The target was an addiction module toxin of the RelE/StbE family, from the Terrabacteria group.

Target sequence: MKVVWNNRFKRAFKKLIKKNHELQNKITTVLILLSEDPFTPSLKSHKLTGNLSELWSCSVSYDCRIIFTFSQDKNSEESLIILVDIGSHDEVY

Starting antibody Fv, numbered sequentially along each chain: VH: QVQLQQSGAELARPGASVKLSCKASGYTFTDYAISWVKQRTGQGLEWIGENSPTMDLIYHNEKFRGKATLTADKSSSTAYVQLSSLTSEDSAVYFCARGVFGGYLDYWGQGTLVTVSA VL: DVLMTQTPLSLPVSLGDQASISCRSSQSLQLAKGINLLEWYLQKPGQSPKLLIYKGSKRASGVPDRFSGSGSGTDFTLKISRVEAEDLGVYYCFQTLHQPRTFGGGTKLEIK

Predicted starting complex, target first:
Amino acid sequence: MKVVWNNRFKRAFKKLIKKNHELQNKITTVLILLSEDPFTPSLKSHKLTGNLSELWSCSVSYDCRIIFTFSQDKNSEESLIILVDIGSHDEVY
Amino acid sequence: QVQLQQSGAELARPGASVKLSCKASGYTFTDYAISWVKQRTGQGLEWIGENSPTMDLIYHNEKFRGKATLTADKSSSTAYVQLSSLTSEDSAVYFCARGVFGGYLDYWGQGTLVTVSA
Amino acid sequence: DVLMTQTPLSLPVSLGDQASISCRSSQSLQLAKGINLLEWYLQKPGQSPKLLIYKGSKRASGVPDRFSGSGSGTDFTLKISRVEAEDLGVYYCFQTLHQPRTFGGGTKLEIK
Repeated sequence: MKVVWNNRFKRAFKKLIKKNHELQNKITTVLILLSEDPFTPSLKSHKLTGNLSELWSCSVSYDCRIIFTFSQDKNSEESLIILVDIGSHDEVY
Repeated sequence: QVQLQQSGAELARPGASVKLSCKASGYTFTDYAISWVKQRTGQGLEWIGENSPTMDLIYHNEKFRGKATLTADKSSSTAYVQLSSLTSEDSAVYFCARGVFGGYLDYWGQGTLVTVSA
Repeated sequence: DVLMTQTPLSLPVSLGDQASISCRSSQSLQLAKGINLLEWYLQKPGQSPKLLIYKGSKRASGVPDRFSGSGSGTDFTLKISRVEAEDLGVYYCFQTLHQPRTFGGGTKLEIK
């Protein structure tokens, strides 16, 4: 699957790695796994409910999650993963 | 038709700096990373680091921190490595290579020879 | 740093022979079940390296099916079923799971 970064994700990511440079490699590893199989067990991916329709959450570390959604490229019909947000439970929910 | 066109050979004195370029074409520059790889004459490959324009991030091999500075210009689709405080140990061919997300290097530039001599 | 050990250092062959090149890492390269971040590159004389195999066993576009990668964790193998003249050069393994990313020392495939 192709992984696409939205602007909110980019800003949140840069903020996080300034505070904790160790997260840079962990986040990269999670993004590789998302591109291969978003349902890899270690990701603990689950669909969000209520007003967060079509959004999913996966684990990077104890208090760090990625919020993403699935999409499709209209021209190529390629499956896309759109990265929406990253941060602690309180920051992303 | 992905291409990485590297700048020409460099001849430098010890203590100087050089800046090598790698111009990308045939793809969206900001969708891929650029890695830099060193090869001394008759020797193996050594990963210097990676510039990821998608994430605005640099991954450094700590061996080269302070020696090699990785930058990029998104408007010209060009990646750079600047080598500072040159010594004879820096004489090598320097390759740029396109990094697919997750690390493998699918397209390589032709290499730039750097020669450091007194 | 993750040490990548290739054996043999030099592999003399006759054209048409099978060849087998080993790469062993000092740490596991397994990211997840069935996913190993290990590549193989070929550098022909006077040329840039070219990607052959990624994720341990997947052939890059345009790579002939006589090349196969196998292995998991710390032990990986590149096999060439029938060596052709265009296969001669230096083979490198490369890991991208651990920082810094590291190459193996190379295996020179050459004619006897």

All structures and effects on binding were computed, and none was tested by experiment.

## Step 1: Heavy T54K+D56A

The starting antibody had no reliable pose, so what these two CDR-H2 residues touched was unknown. With heavy T54K+D56A, predicted affinity was neither raised nor lowered appreciably. The loop became more positive, but still found no definite place on the target. The starting design remained the baseline, the design on which the next mutations were made.

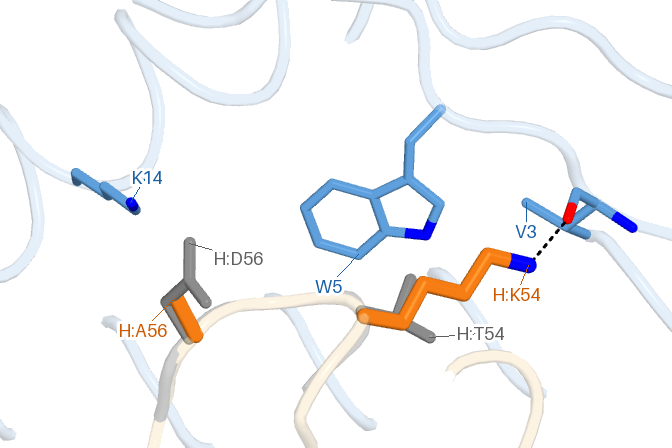
Heavy T54K+D56A with target V3, W5 and K14, showing old side chains in gray, new ones in orange and target residues in blue. Each close-up shows one of several predicted models, with close polar atoms joined by dashes; the text follows the consensus of the predictions, so the two can differ.

## Step 2: Heavy T54R+Y59F

Heavy T54R+Y59F added a positive charge and removed a tyrosine hydroxyl, again at positions with unknown contacts. The pair weakened predicted affinity and was dropped. The pose remained uncertain, leaving no structural explanation.

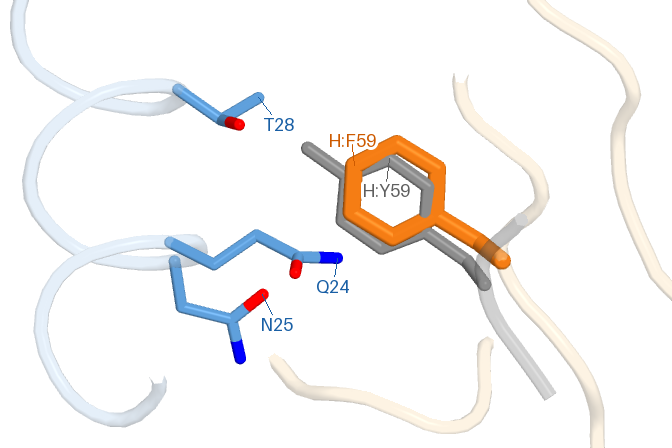
Heavy Y59F with target Q24, N25 and T28.

## Step 3: Light Q30V+A32D+K33E

In CDR-L1, where contacts were equally uncertain, light Q30V+A32D+K33E introduced a valine and two acids. This pushed predicted binding downward, and the baseline stayed. The more negative loop may have suited the target poorly, but there was no dependable pose to support that idea.

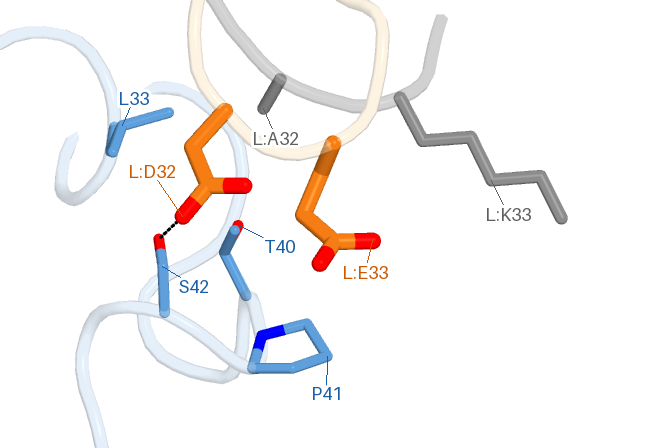
Light A32D+K33E with target L33, T40, P41 and S42.

## Step 4: Light K33N+Q99F

Consider light K33N+Q99F, which put a short neutral amide in CDR-L1 and an aromatic ring in CDR-L3. Neither old residue had known partners. Relative to the baseline, predicted affinity was raised, and both mutations were carried forward.

A credible pose now emerged: light N33 lay against target L33 and T40, and light F99 against target N25. Removing a flexible charged side chain and adding a broad ring may have helped the light chain settle, though their contributions could not be separated.

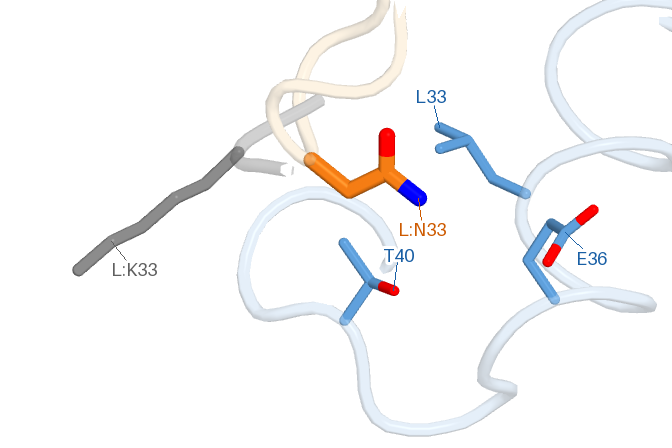
Light K33N with target L33, E36 and T40.

## Step 5: Heavy T54P+L57Y

Heavy T54 made a backbone hydrogen bond to target K10, and heavy L57 rested on target F13. Heavy T54P+L57Y greatly improved predicted affinity and gave the new baseline.

Heavy P54 traded the hydrogen bond for contact with target W5, which heavy F101 now reached too. Heavy Y57 kept target F13, extended to I17 and Q24, and hydrogen-bonded to Q24. Tyrosine plausibly suited this hydrophobic patch with its polar edge, while proline may have stiffened the loop in a useful shape.

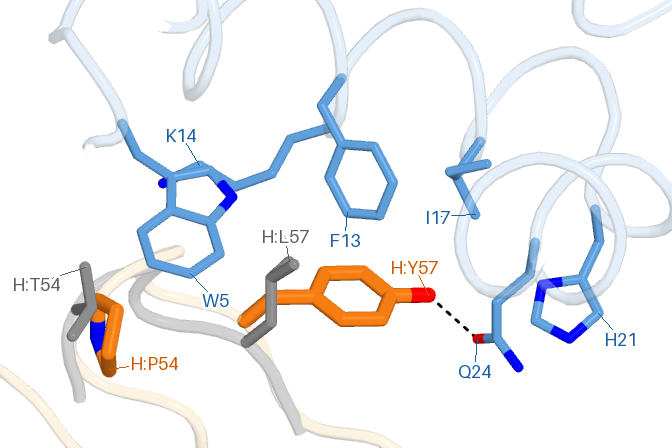
Heavy T54P+L57Y with target W5, F13, I17 and Q24.

## Step 6: Light L31A+L97K

Light L31 leaned on target L33, whereas light L97 only grazed target T29. Light L31A+L97K pushed predicted binding sharply downward and was discarded.

The antibody no longer had a reliable pose. Alanine probably left a hydrophobic contact unfilled, and lysine may have brought a charge where it was hard to accommodate. Either could have caused the loss.

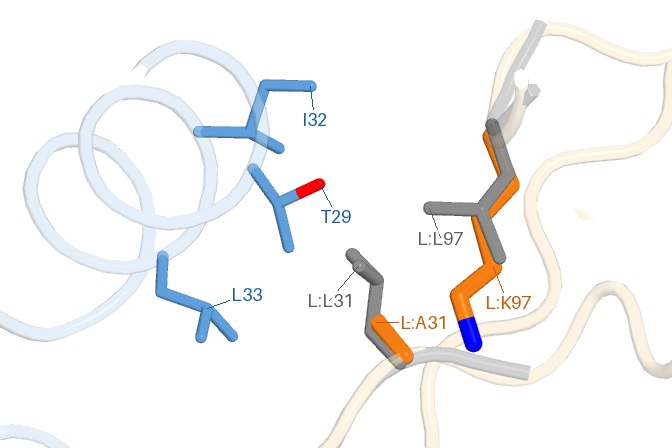
Light L31A+L97K laid onto the baseline's pose, with target T29, I32 and L33.

## Step 7: Heavy Y59H + light L97S

Heavy Y59 touched target Q24 and T28 and hydrogen-bonded to T28, while light L97 brushed target T29. With heavy Y59H + light L97S, predicted affinity was greatly lowered, so the baseline held.

Again the pose became uncertain. Both replacements were smaller and more polar, suggesting lost packing along this target helix. Light L97 had now figured in two large losses, but never alone.

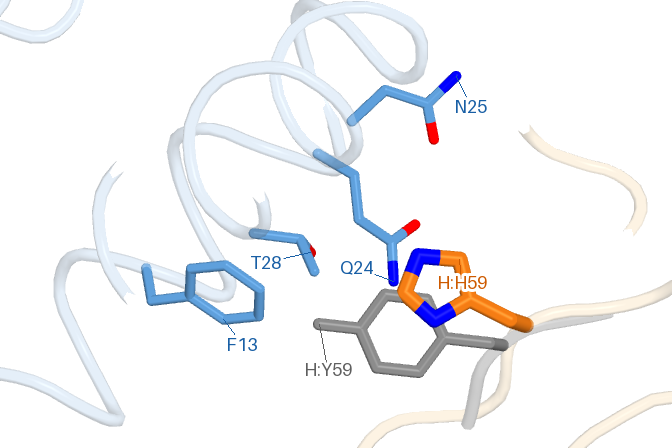
Heavy Y59H with target F13, Q24, N25 and T28.

## Step 8: Heavy M55I+D56Y+F101N

Heavy M55 contacted target W5 and F13, and heavy F101 sat against target W5, L31 and I32. Heavy D56 held target K14 through packing, a salt bridge and a backbone hydrogen bond. Heavy M55I+D56Y+F101N severely weakened predicted affinity and was not kept.

Heavy I55 had no stable contact. Heavy Y56 touched target W5, K10 and K14 without the salt bridge, and heavy N101 only hydrogen-bonded to target S35. Heavy Y59 also lost its packing against target T28. The new contacts apparently could not replace the hydrophobic coverage from heavy positions 55 and 101.

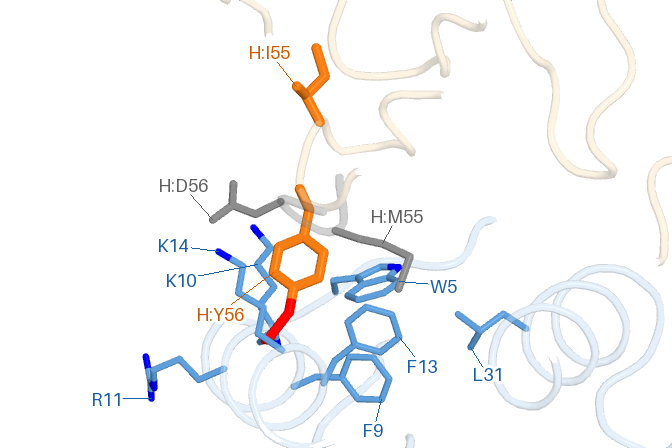
Heavy M55I+D56Y with target W5, K10, F13 and K14.

## Step 9: Heavy S52F+M55L + light H98I

Neither heavy S52 nor light H98 touched the target consistently, while heavy M55 lay on target W5 and F13. Heavy S52F+M55L + light H98I pushed predicted binding upward, and this variant became the baseline.

Heavy F52 reached target W5, and heavy L55 fitted among target W5, F9, K10 and F13. Light I98 only skimmed target N25, but light F99 gained a backbone hydrogen bond to it, and light A32 met target L33. Salt bridges from heavy D31 to target K2 and heavy D56 to target K14 disappeared, as did heavy Y59's packing against target T28. Fuller burial of the aromatic patch probably outweighed those losses, although no single mutation could be credited.

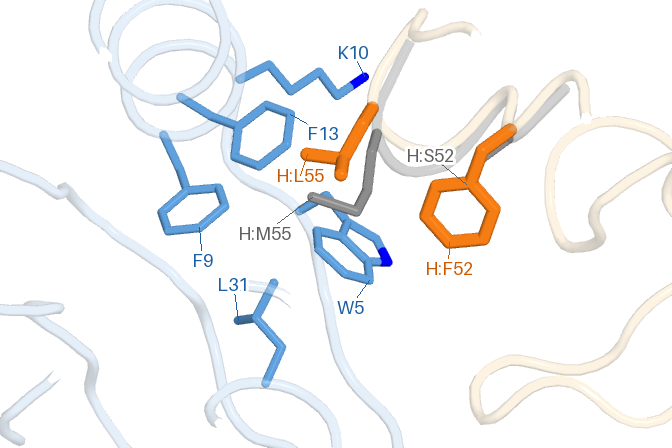
Heavy S52F+M55L with target W5, F9, K10 and F13.

## Step 10: Light A32P+I35Q+G56A

Consider light A32P+I35Q+G56A. Light A32 touched target L33, light I35 touched target E36, and light G56 had no regular partner. Predicted affinity was essentially unchanged, and the baseline stayed.

Light P32 added target S42, light Q35 replaced packing with a hydrogen bond to target E36, and light A56 remained unengaged. Hydrogen bonds compete with water, which may explain why this one brought no evident gain.

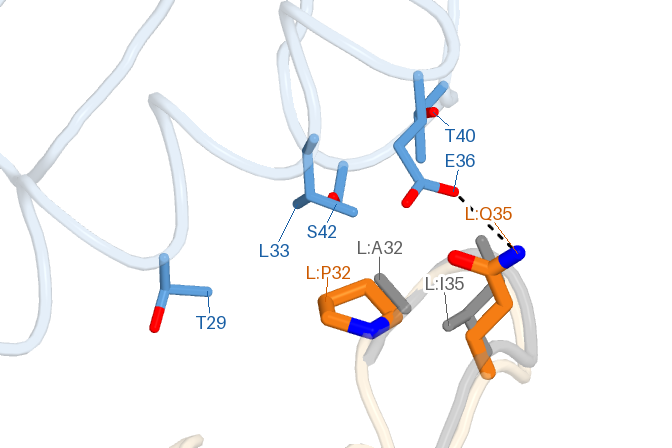
Light A32P+I35Q with target L33, E36 and S42.

## Step 11: Light L31I+L37Q

Light L31 rested on target L33, and light L37 scarcely reached target I32. Light L31I+L37Q left predicted affinity about as it was and was not adopted.

Light I31 spanned target T29, I32 and L33, and light Q37 met I32. Heavy D56 regained its salt bridge, and light I98 took over packing against target N25 from light F99. However, heavy Y57 lost its packing against target Q24, and heavy Y59 its hydrogen bond to target T28. Gains and losses seemed to cancel.

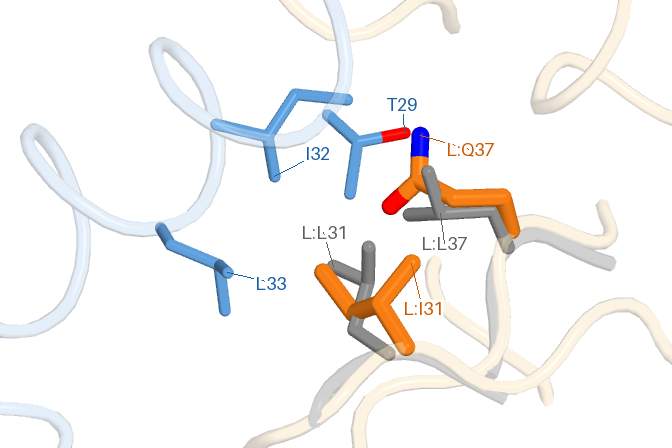
Light L31I+L37Q with target T29, I32 and L33.

## Step 12: Heavy D31E + light L31I

Heavy D31 had no lasting contact in this baseline, and light L31 touched target L33. Heavy D31E + light L31I moved predicted binding in neither direction, so the baseline remained.

Heavy E31 just reached target K2, and light I31 again covered target T29, I32 and L33. Light I98 and F99 picked up target N25 and Q24, respectively. The same two heavy tyrosine contacts vanished as in step 11, suggesting that the interface had merely shifted.

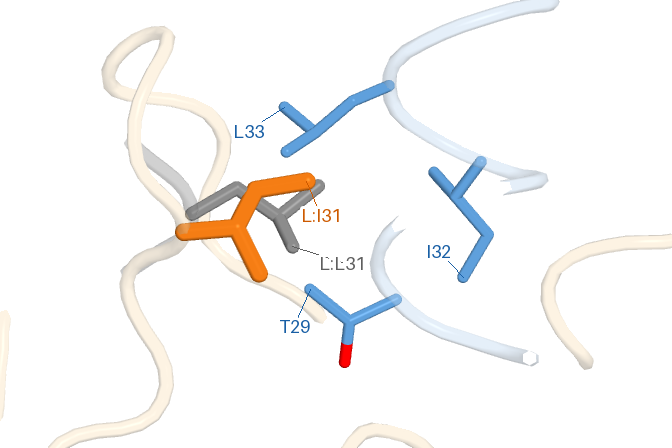
Light L31I with target T29, I32 and L33.

## Step 13: Heavy L55R+Y59F

Heavy L55 nestled among target W5, F9, K10 and F13, while heavy Y59 touched target Q24 and hydrogen-bonded to T28. With heavy L55R+Y59F, predicted affinity fell far below the baseline's, and the pair was dropped.

Heavy R55 hydrogen-bonded to the backbone of target V3 and kept only W5 of its former partners. Heavy F52 and P54 lost target W5, and heavy Y57 its packing against target Q24, although heavy D31 regained its salt bridge. Since heavy F59 lay against target F13, Q24 and T28, the likelier cause was arginine's charge disrupting the aromatic patch.

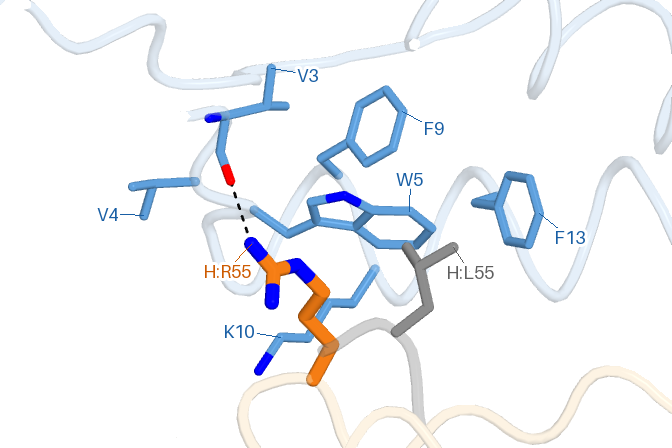
Heavy L55R with target V3, W5, F9 and F13.

## Step 14: Heavy Y104R + light L31I+I35Q

Heavy Y104 had no persistent target contact, while light L31 and I35 touched target L33 and E36, respectively. Heavy Y104R + light L31I+I35Q left predicted affinity roughly level and was not retained.

Heavy R104 stayed unengaged, light Q35 kept target E36, and light I31 and L97 settled against target T29. The two heavy tyrosine contacts were lost once more. Every variant carrying light L31I showed this trade, hinting that its extra reach came at the heavy chain's expense.

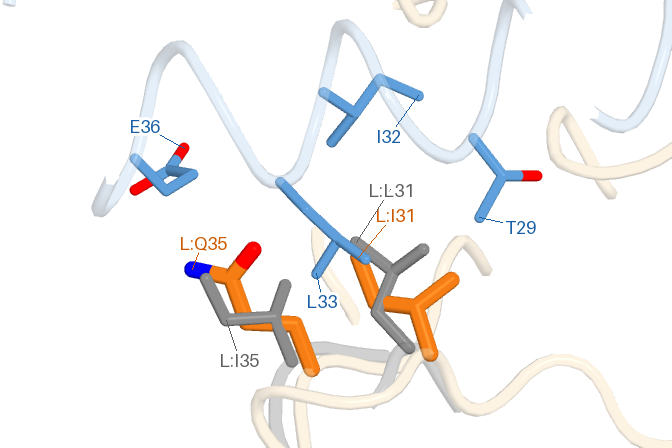
Light L31I+I35Q with target T29, I32, L33 and E36.

## Step 15: Heavy D31E + light A32P

Heavy D31 lacked a steady partner, and light A32 lay on target L33. Heavy D31E + light A32P hardly moved predicted binding, and the baseline stood.

The longer heavy E31 formed a salt bridge with target K2, and light P32 again added target S42. These contacts were probably too peripheral to matter much.

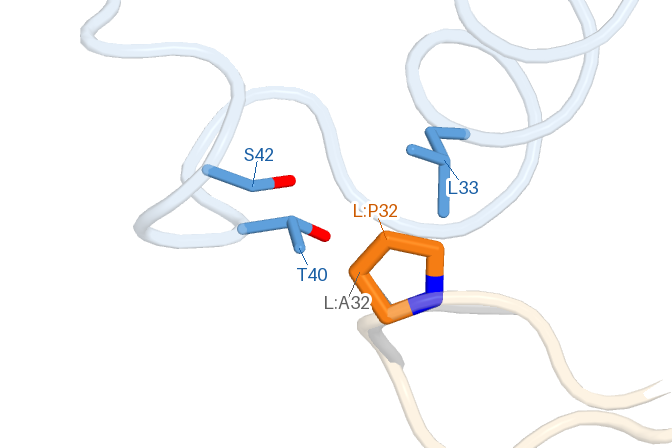
Light A32P with target L33, T40 and S42.

## Step 16: Heavy L55W+F101I + light F99H

Consider heavy L55W+F101I + light F99H. Heavy L55 contacted target W5, F9, K10 and F13, and heavy F101 covered target W5, L31 and I32. Light F99 touched target N25 and T28, with a backbone hydrogen bond to N25. Predicted affinity was lowered substantially, and the mutations were discarded.

Heavy W55 kept only target W5, heavy I101 merely grazed target I32, and light H99 retained just the backbone bond. Heavy F52 and light A32 lost their contacts, and heavy Y59 its hydrogen bond. Tryptophan was plausibly too bulky and isoleucine too short, though the three mutations' effects were not separated.

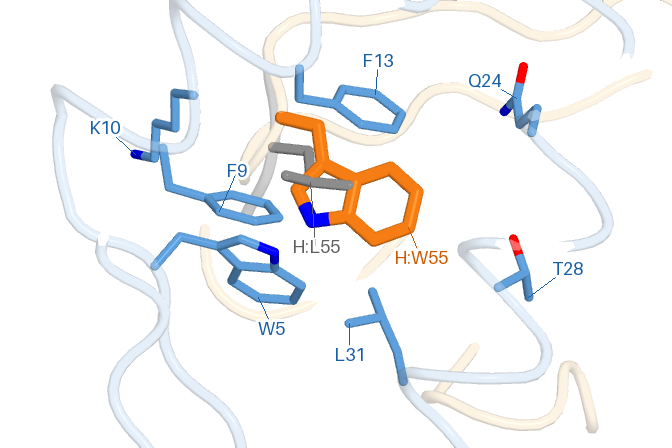
Heavy L55W with target W5, F9, K10 and F13.

## The resulting design

The best design came from step 9 and was predicted to bind far better than the start. It carried heavy S52F+T54P+M55L+L57Y and light K33N+H98I+Q99F.

Final sequence: VH: QVQLQQSGAELARPGASVKLSCKASGYTFTDYAISWVKQRTGQGLEWIGENFPPLDYIYHNEKFRGKATLTADKSSSTAYVQLSSLTSEDSAVYFCARGVFGGYLDYWGQGTLVTVSA VL: DVLMTQTPLSLPVSLGDQASISCRSSQSLQLANGINLLEWYLQKPGQSPKLLIYKGSKRASGVPDRFSGSGSGTDFTLKISRVEAEDLGVYYCFQTLIFPRTFGGGTKLEIK

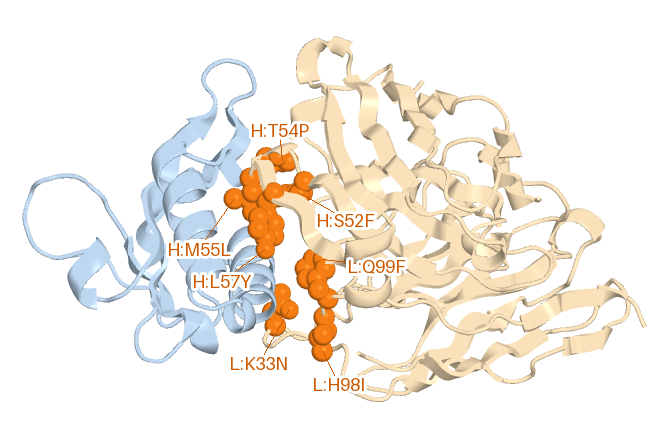
The final complex, with the target pale blue, the antibody pale orange and side chains that differ from the start as orange spheres.

Above all, the predictions favored close hydrophobic coverage of target W5, F9 and F13. Leucine at heavy 55 reached all three, with heavy F52, P54 and F101 gathered around W5, and F101 extending to target L31 and I32. Tyrosines at heavy 57 and 59 supplied rings for packing and hydrogen bonds to target Q24 and T28, although the T28 bond could be traded for other contacts.

On the light chain, the favored arrangement placed leucine or isoleucine at 31 and neutral asparagine at 33 against target L33, and phenylalanine at 99 against target N25 and T28. Target E36 formed a salt bridge with light K55 and accepted either isoleucine or glutamine at light 35.

The predictions disfavored combinations that put a charged, beta-branched or oversized residue at heavy 55, removed the ring at heavy 101, replaced heavy Y59, shortened light L31 or made light L97 polar. Extra polar contacts at the margins offered little, so the modeled priority was to preserve the fit around the aromatic patch.